# A nanobody against Csm3

The target is Csm3, a bacterial endoribonuclease of the CRISPR Cms system. The site combines a helical face with neighboring strands and loops.

Target sequence: MKLKKYLSLTGVLHCKTQLRIGGTKDGIVEPGGVDNPIIRHPVTSLPYVPGSSIKGKMRSLLELDKETGSNIRDNGKPCECGACLVCKVFGSHGMNNKEITRILVRDCPVTQESETTLRELQAEKGMNFADIKSENIINRKTGTTIKGGLRTQETIPAGTQFSLTITVKLFDNDNEEKITEFVRKGLSLLEKDYLGGSGSRGYGQVEIKNLEIKEL

Starting nanobody: QVQLVESGGGLVQAGDSLRLSCAASGRTSKFYSVGWFRQALGKEREFVAVIYWIGNSTYYTDSVKGRFTISRDNAKNTVYLQMNSLKPEDTAVYYCARADVVGGGSAFDPDEYDYWGQGTQVTVSS

This is the structural model for those sequences.
Amino acid sequence: MKLKKYLSLTGVLHCKTQLRIGGTKDGIVEPGGVDNPIIRHPVTSLPYVPGSSIKGKMRSLLELDKETGSNIRDNGKPCECGACLVCKVFGSHGMNNKEITRILVRDCPVTQESETTLRELQAEKGMNFADIKSENIINRKTGTTIKGGLRTQETIPAGTQFSLTITVKLFDNDNEEKITEFVRKGLSLLEKDYLGGSGSRGYGQVEIKNLEIKEL
Amino acid sequence: QVQLVESGGGLVQAGDSLRLSCAASGRTSKFYSVGWFRQALGKEREFVAVIYWIGNSTYYTDSVKGRFTISRDNAKNTVYLQMNSLKPEDTAVYYCARADVVGGGSAFDPDEYDYWGQGTQVTVSS
């Protein structure tokens, strides 16, 4: 199996609703810090969308899609059959059914336009590239809020735009059109569902615009 | 602190165009989102369109995509809804709503908006 070519699928990931992809909390509480931070680039402190979050969600949705013929294993883990299009494109780690992934979903930085606006807001109001939400802690016996029981969390603001890049590796026996249409299908399913946490609250609805394919 | 005044509604025929304006006055910020909602007689208020505070990102409910365009003019502190190819189903009272960046999390949730206009009637006859 010999590498034939690379394709690049590029687009812009638009947040239709606020997006929450949780960052690391190491148990050290700093004065004035938020309880539940978002994931941030360690150098720029800007929010980003991990490629693994997109890839994992696409795979999960494609496995549930009735037209793909894929099966989620009895324990809820990803398919390892090695024969379905999900295993071929996303890879398989099954002992007798290994498949090399055909796609690399890169980490998605904010677009230059979104970065400019976030930096202007930080300079003017001191906000650290995220919206801060307070949520009430609910008394399970009464269904009412606990007085003084607020927690804070960060969210990526609705309207934020991220640069999406998916590299597709095609080997000499791969069907280019079939693989690229499968990737587009995964992105289309993602648009109908949600990314990140709190989807039941309407978080993480996204739209992908200006999707283009180029040979590298 | 902020007052919103909609204008540009009226009676038109199917296929016509209208432009709604949402003018803001009072103490305003340049970091704001504006949503348009509509309420037809006997129905719940529904989301129509939003222009977000970040990057002029826009989103539209499916029934108006390709026909309606939201835009803003920060110099005039006004947001517009250009409504083309109007249909009888577009008949409603149209409301603009504004959220400063701190409160503007979700375009679909009216509770995320801090300020509301009084509404302007749009009537589309067949």

Numbering runs sequentially along each chain, without an antibody scheme. All structures and binding effects here are computed predictions rather than laboratory measurements. Each step makes two swaps in the running best, initially the starting nanobody.

## CDR2 and its CDR3 neighbors

Step 1 makes Y52A and Y59K in CDR2. Predicted effect on affinity: strongly detrimental. Binder Y52 packs against target K16, A158 and G159 and hydrogen-bonds to the K16 backbone, while binder Y59 also packs and bonds with K16. The variant has no reliable pose. Losing both rings and placing one lysine beside another may explain why.

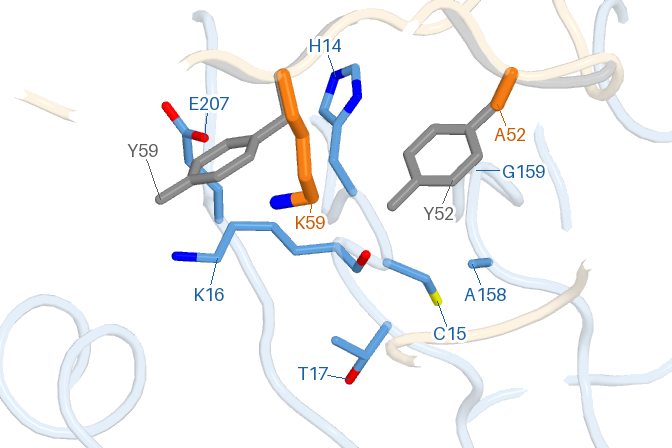
Y52A and Y59K laid onto the earlier pose near target K16, A158 and G159, with old side chains gray, new ones orange and target residues blue. The close-ups each come from a single predicted structure, whose polar contacts are dashed; the text follows the consensus of the predictions, so the two can differ.

Step 2, Y52I with S57G, is likely very detrimental to binding relative to the running best. Again the placement is uncertain. Isoleucine lacks tyrosine's ring and hydroxyl, and glycine lacks the hydroxyl with which binder S57 bonds to target Q161 and the G159 backbone. Either loss could matter.

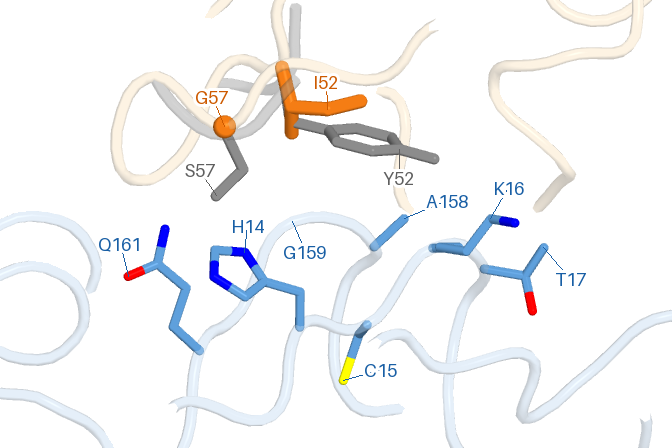
Y52I and S57G near target K16, G159 and Q161.

Step 3, S57T with G105Y in CDR3, is a predicted loss for binding. Binder T57 keeps the bond to target G159 but only packs against Q161. Binder Y105, like the glycine, merely grazes target Q18, K133 and A158, and now T17 too. The missing Q161 bond may be the cost.

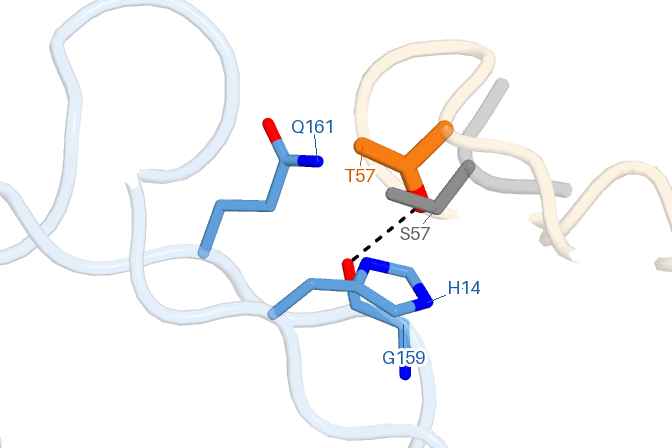
S57T beside target H14, G159 and Q161.

Step 4 makes G55A in CDR2 and S106D in CDR3. Think of the pair as a predicted upgrade to binding. Binder G55 only brushes the target helix, whereas A55 packs against E113 and bonds through its backbone to T117. Binder S57 gains a bond to target H14, and position 106 still just grazes target T17. The added methyl plausibly seats the loop better, though neither swap is tested alone. Both carry forward.

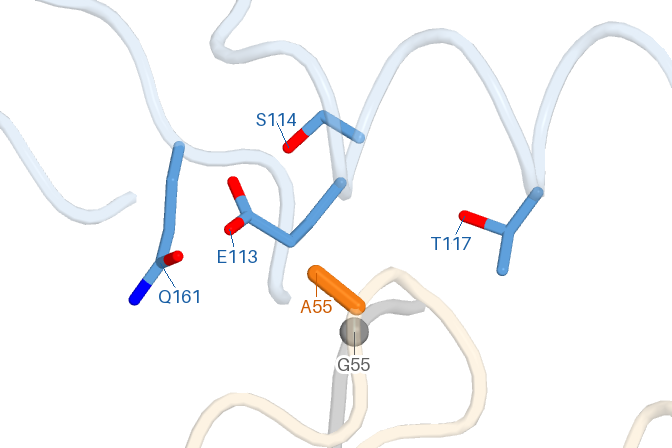
G55A beside target E113, S114 and T117.

Step 5: where Y59S and G105R are made, the binder's predicted affinity climbs. Binder S59 gives up tyrosine's contacts with target K16 and E207 and hydrogen-bonds to H14, which binder S57 releases. Binder R105 packs against target Q18, where glycine made no firm contact. A short polar group seems to suit the strand, and a long side chain may help reach the loop. Both swaps are kept.

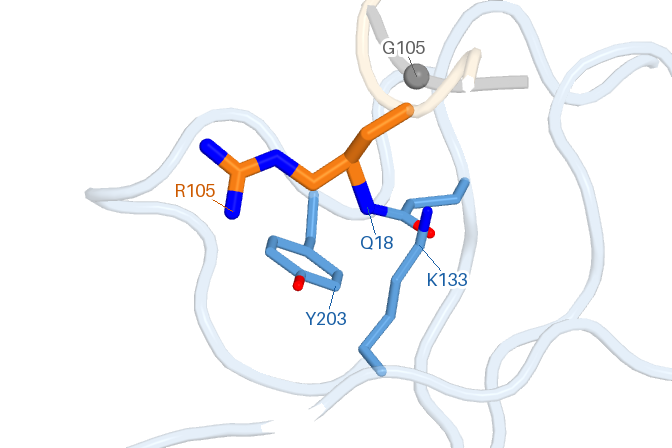
G105R near target Q18, K133 and Y203.

Step 6, W53P in CDR2 with G103R in CDR3, gets the computed call: better. Tryptophan's packing against target T117, L121 and P157 shrinks to a light touch on T117. Binder R103 only skims target D131 and K133, where glycine had no stable contact. Binder F31 picks up target T117, while binder I54 and V102 lose target T160 and M127. These contacts do not explain the gain, although proline may stiffen the loop. Both swaps join the running best.

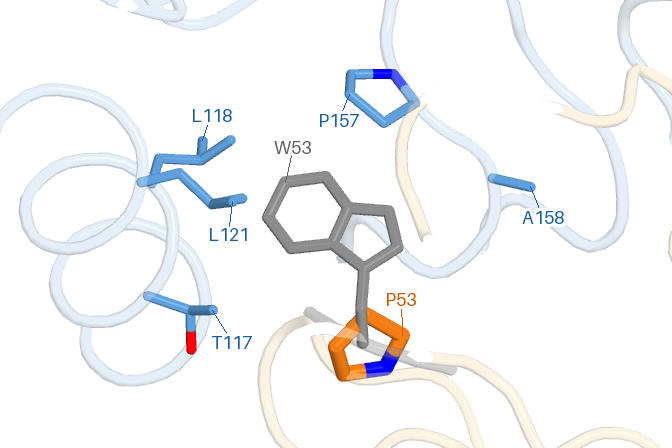
W53P facing target T117, L121 and P157.

## CDR3 and the K16 loop

Step 7 makes A107G and F108Y. Effect on affinity: little or none expected. Binder position 107 stays clear of the target, and Y108 keeps phenylalanine's packing on target K16 while adding T17. Small contact gains elsewhere may be offset as binder Y52 loses target H14 and binder R105 loses target Y203. The running best stands.

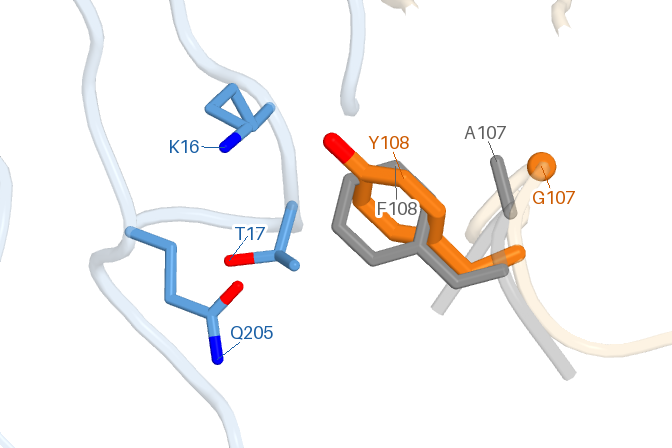
F108Y and A107G with target K16, T17 and Q205.

Step 8, A99G with F108Y, is likely detrimental to binding relative to the running best. Binder position 99 has no lasting target contact either way, but this time Y108 loses K16. Binder K30 also loses its salt bridge to target E124, and binder F31 its packing on T117. Since tyrosine is tolerated in step 7, its effect seems to depend on the surrounding loop.

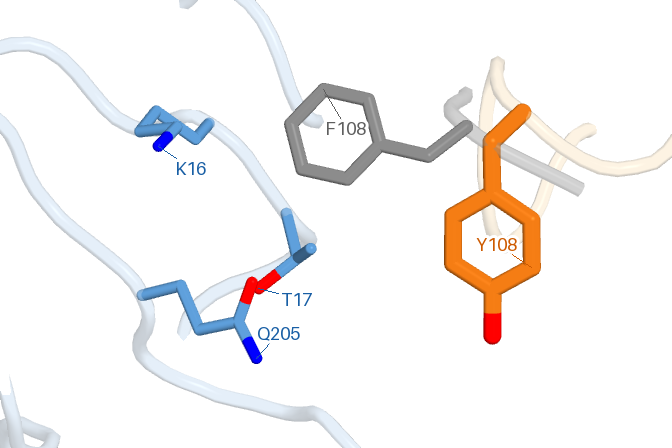
F108Y near target K16, T17 and Q205.

## The helical face and the surrounding loops

Step 9, S29L with F31I in CDR1, is a modelled loss for binding. Binder F31 spreads across target T117, E120, L121, E124 and K125, while I31 retains only L121 and K125, adding a backbone bond to the latter. Position 29 loses its faint touch on K125. Binder D100 gains a salt bridge to K125, but the K30 bridge to target E124 goes. A flat ring probably covers this helix better than a branched chain.

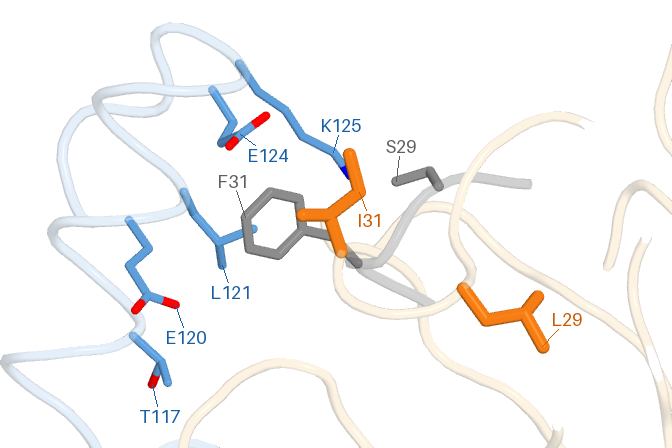
F31I and S29L along target T117, E120, L121, E124 and K125.

Step 10 makes A99G and E112D in CDR3. Think of these as neutral for predicted binding, and not retained. Neither position holds a steady target contact before or after, though binder F31 loses target T117. Trimming side chains away from the interface appears to matter little here, so A99G alone is unlikely to explain step 8.

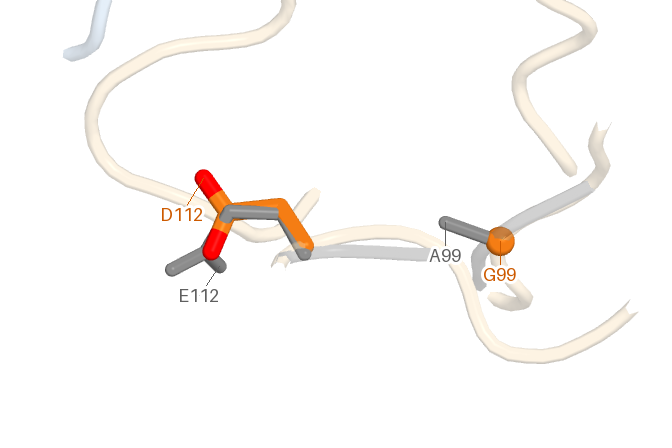
A99G and E112D, with no target residue close enough to draw.

Step 11: where F31E in CDR1 and I54L in CDR2 are made, predicted affinity falls sharply. No dependable pose emerges. Glutamate replaces a ring lying against target E120 and E124, inviting repulsion. Leucine shifts the branch point of a binder side chain fitted against target S114, T117, P157 and G159. The two effects cannot be separated.

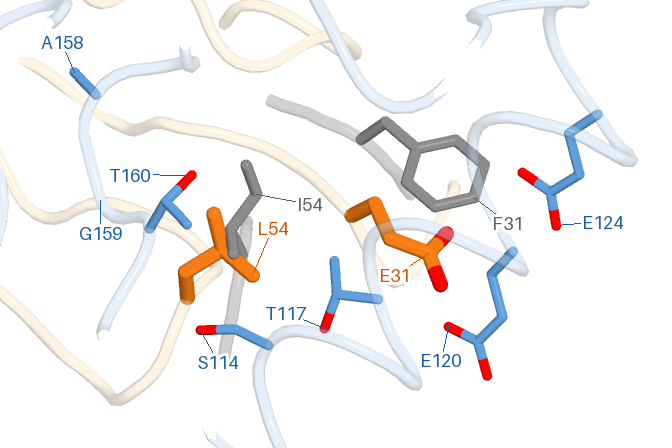
I54L and F31E near target S114, T117, E120 and E124.

Step 12, R105S with F108Y in CDR3, gets the computed call: worse. In the running best, binder R105 packs against target Y203 despite the nearby positive charge of R201. Serine only grazes T17, Q18 and R201, and binder Y108 scarcely reaches target K16. Lost packing may outweigh any relief from repulsion.

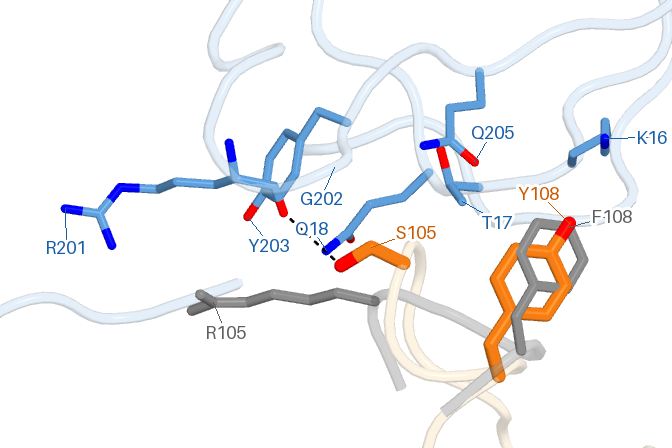
R105S and F108Y near target K16, T17, R201 and Y203.

## CDR2 across the strands

Step 13 makes Y52R and T58A. Expected effect on affinity: severely detrimental. The binder adopts a different pose. Binder R52 abandons tyrosine's site at target H14, K16, A158 and G159, packing on L121 and forming a salt bridge with E124. The backbone of binder position 58 bonds to target K125 instead of H14 and K209. New contacts apparently fail to replace the original anchorage.

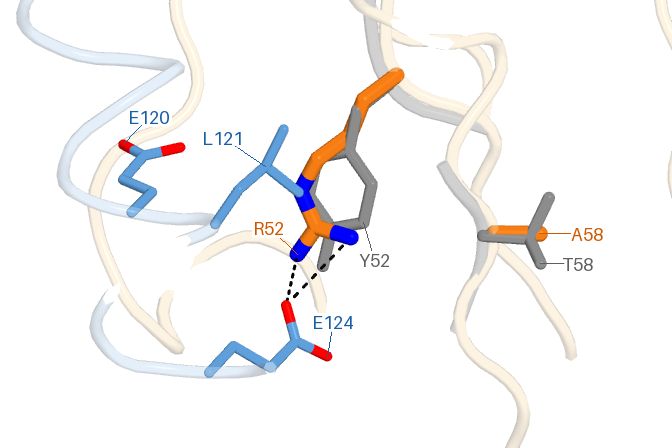
Y52R and T58A near target E120, L121 and E124, with the old binder laid onto the new pose.

Step 14, S57F with R105S, is likely far worse for binding than the running best. The binder cannot be placed with confidence. Phenylalanine cannot make serine's bond to the target G159 backbone and may crowd Q161, while S105 removes the side chain that reaches target Y203.

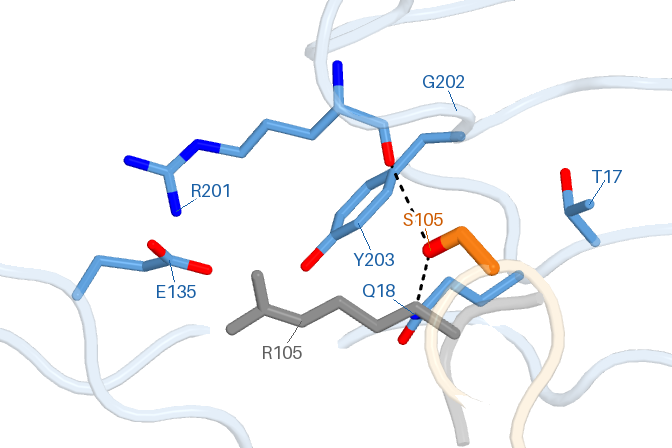
R105S near target Q18, R201 and Y203.

Step 15, I54Q with V102P in CDR3, is a large predicted loss for binding, with no trustworthy pose. Glutamine puts a polar amide where isoleucine packs between the target helix and P157 and G159. Binder V102 only brushes target D131, but proline could reshape CDR3.

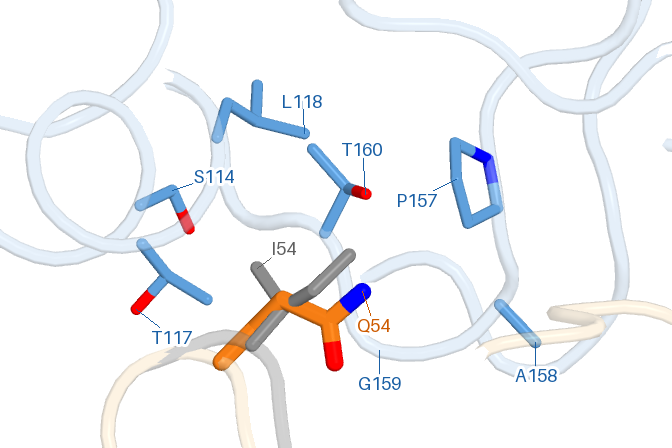
I54Q beside target S114, T117, P157 and G159.

## What the Csm3 site wants

The overall best comes from step 6 and carries W53P, G55A, Y59S, G103R, G105R and S106D. Its modelled interface is confident, and its predicted binding is far better than the start's.

Final nanobody: QVQLVESGGGLVQAGDSLRLSCAASGRTSKFYSVGWFRQALGKEREFVAVIYPIANSTSYTDSVKGRFTISRDNAKNTVYLQMNSLKPEDTAVYYCARADVVRGRDAFDPDEYDYWGQGTQVTVSS

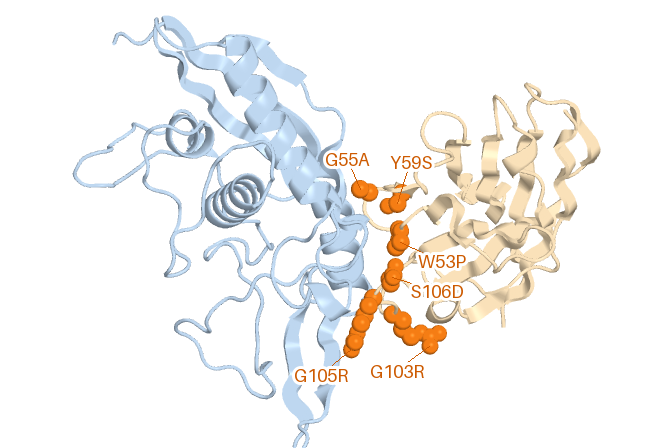
The final complex, with the target pale blue, the binder pale orange and side chains changed from the start as orange spheres.

The predictions favor a closely fitted CDR2, although paired swaps leave individual contributions uncertain. Binder position 52 suits a tyrosine that packs and bonds at target K16, and position 54 a hydrophobic isoleucine. Small residues suit the rest: A55 against the helix, S57 bonding to target G159 and S59 to H14, with the backbone of T58 holding H14 and K209.

On the helix, they favor the aromatic binder F31, with positive K30 bridging target E120 and E124. Framework K65 pairs with target E207. In CDR3, the long R105 reaches target Y203, and F108 rests on K16.

They argue against replacing Y52 or I54, losing the ring or adding negative charge at 31, removing the hydroxyl or adding bulk at 57, and shortening R105. Tyrosine at 108 brings no predicted benefit.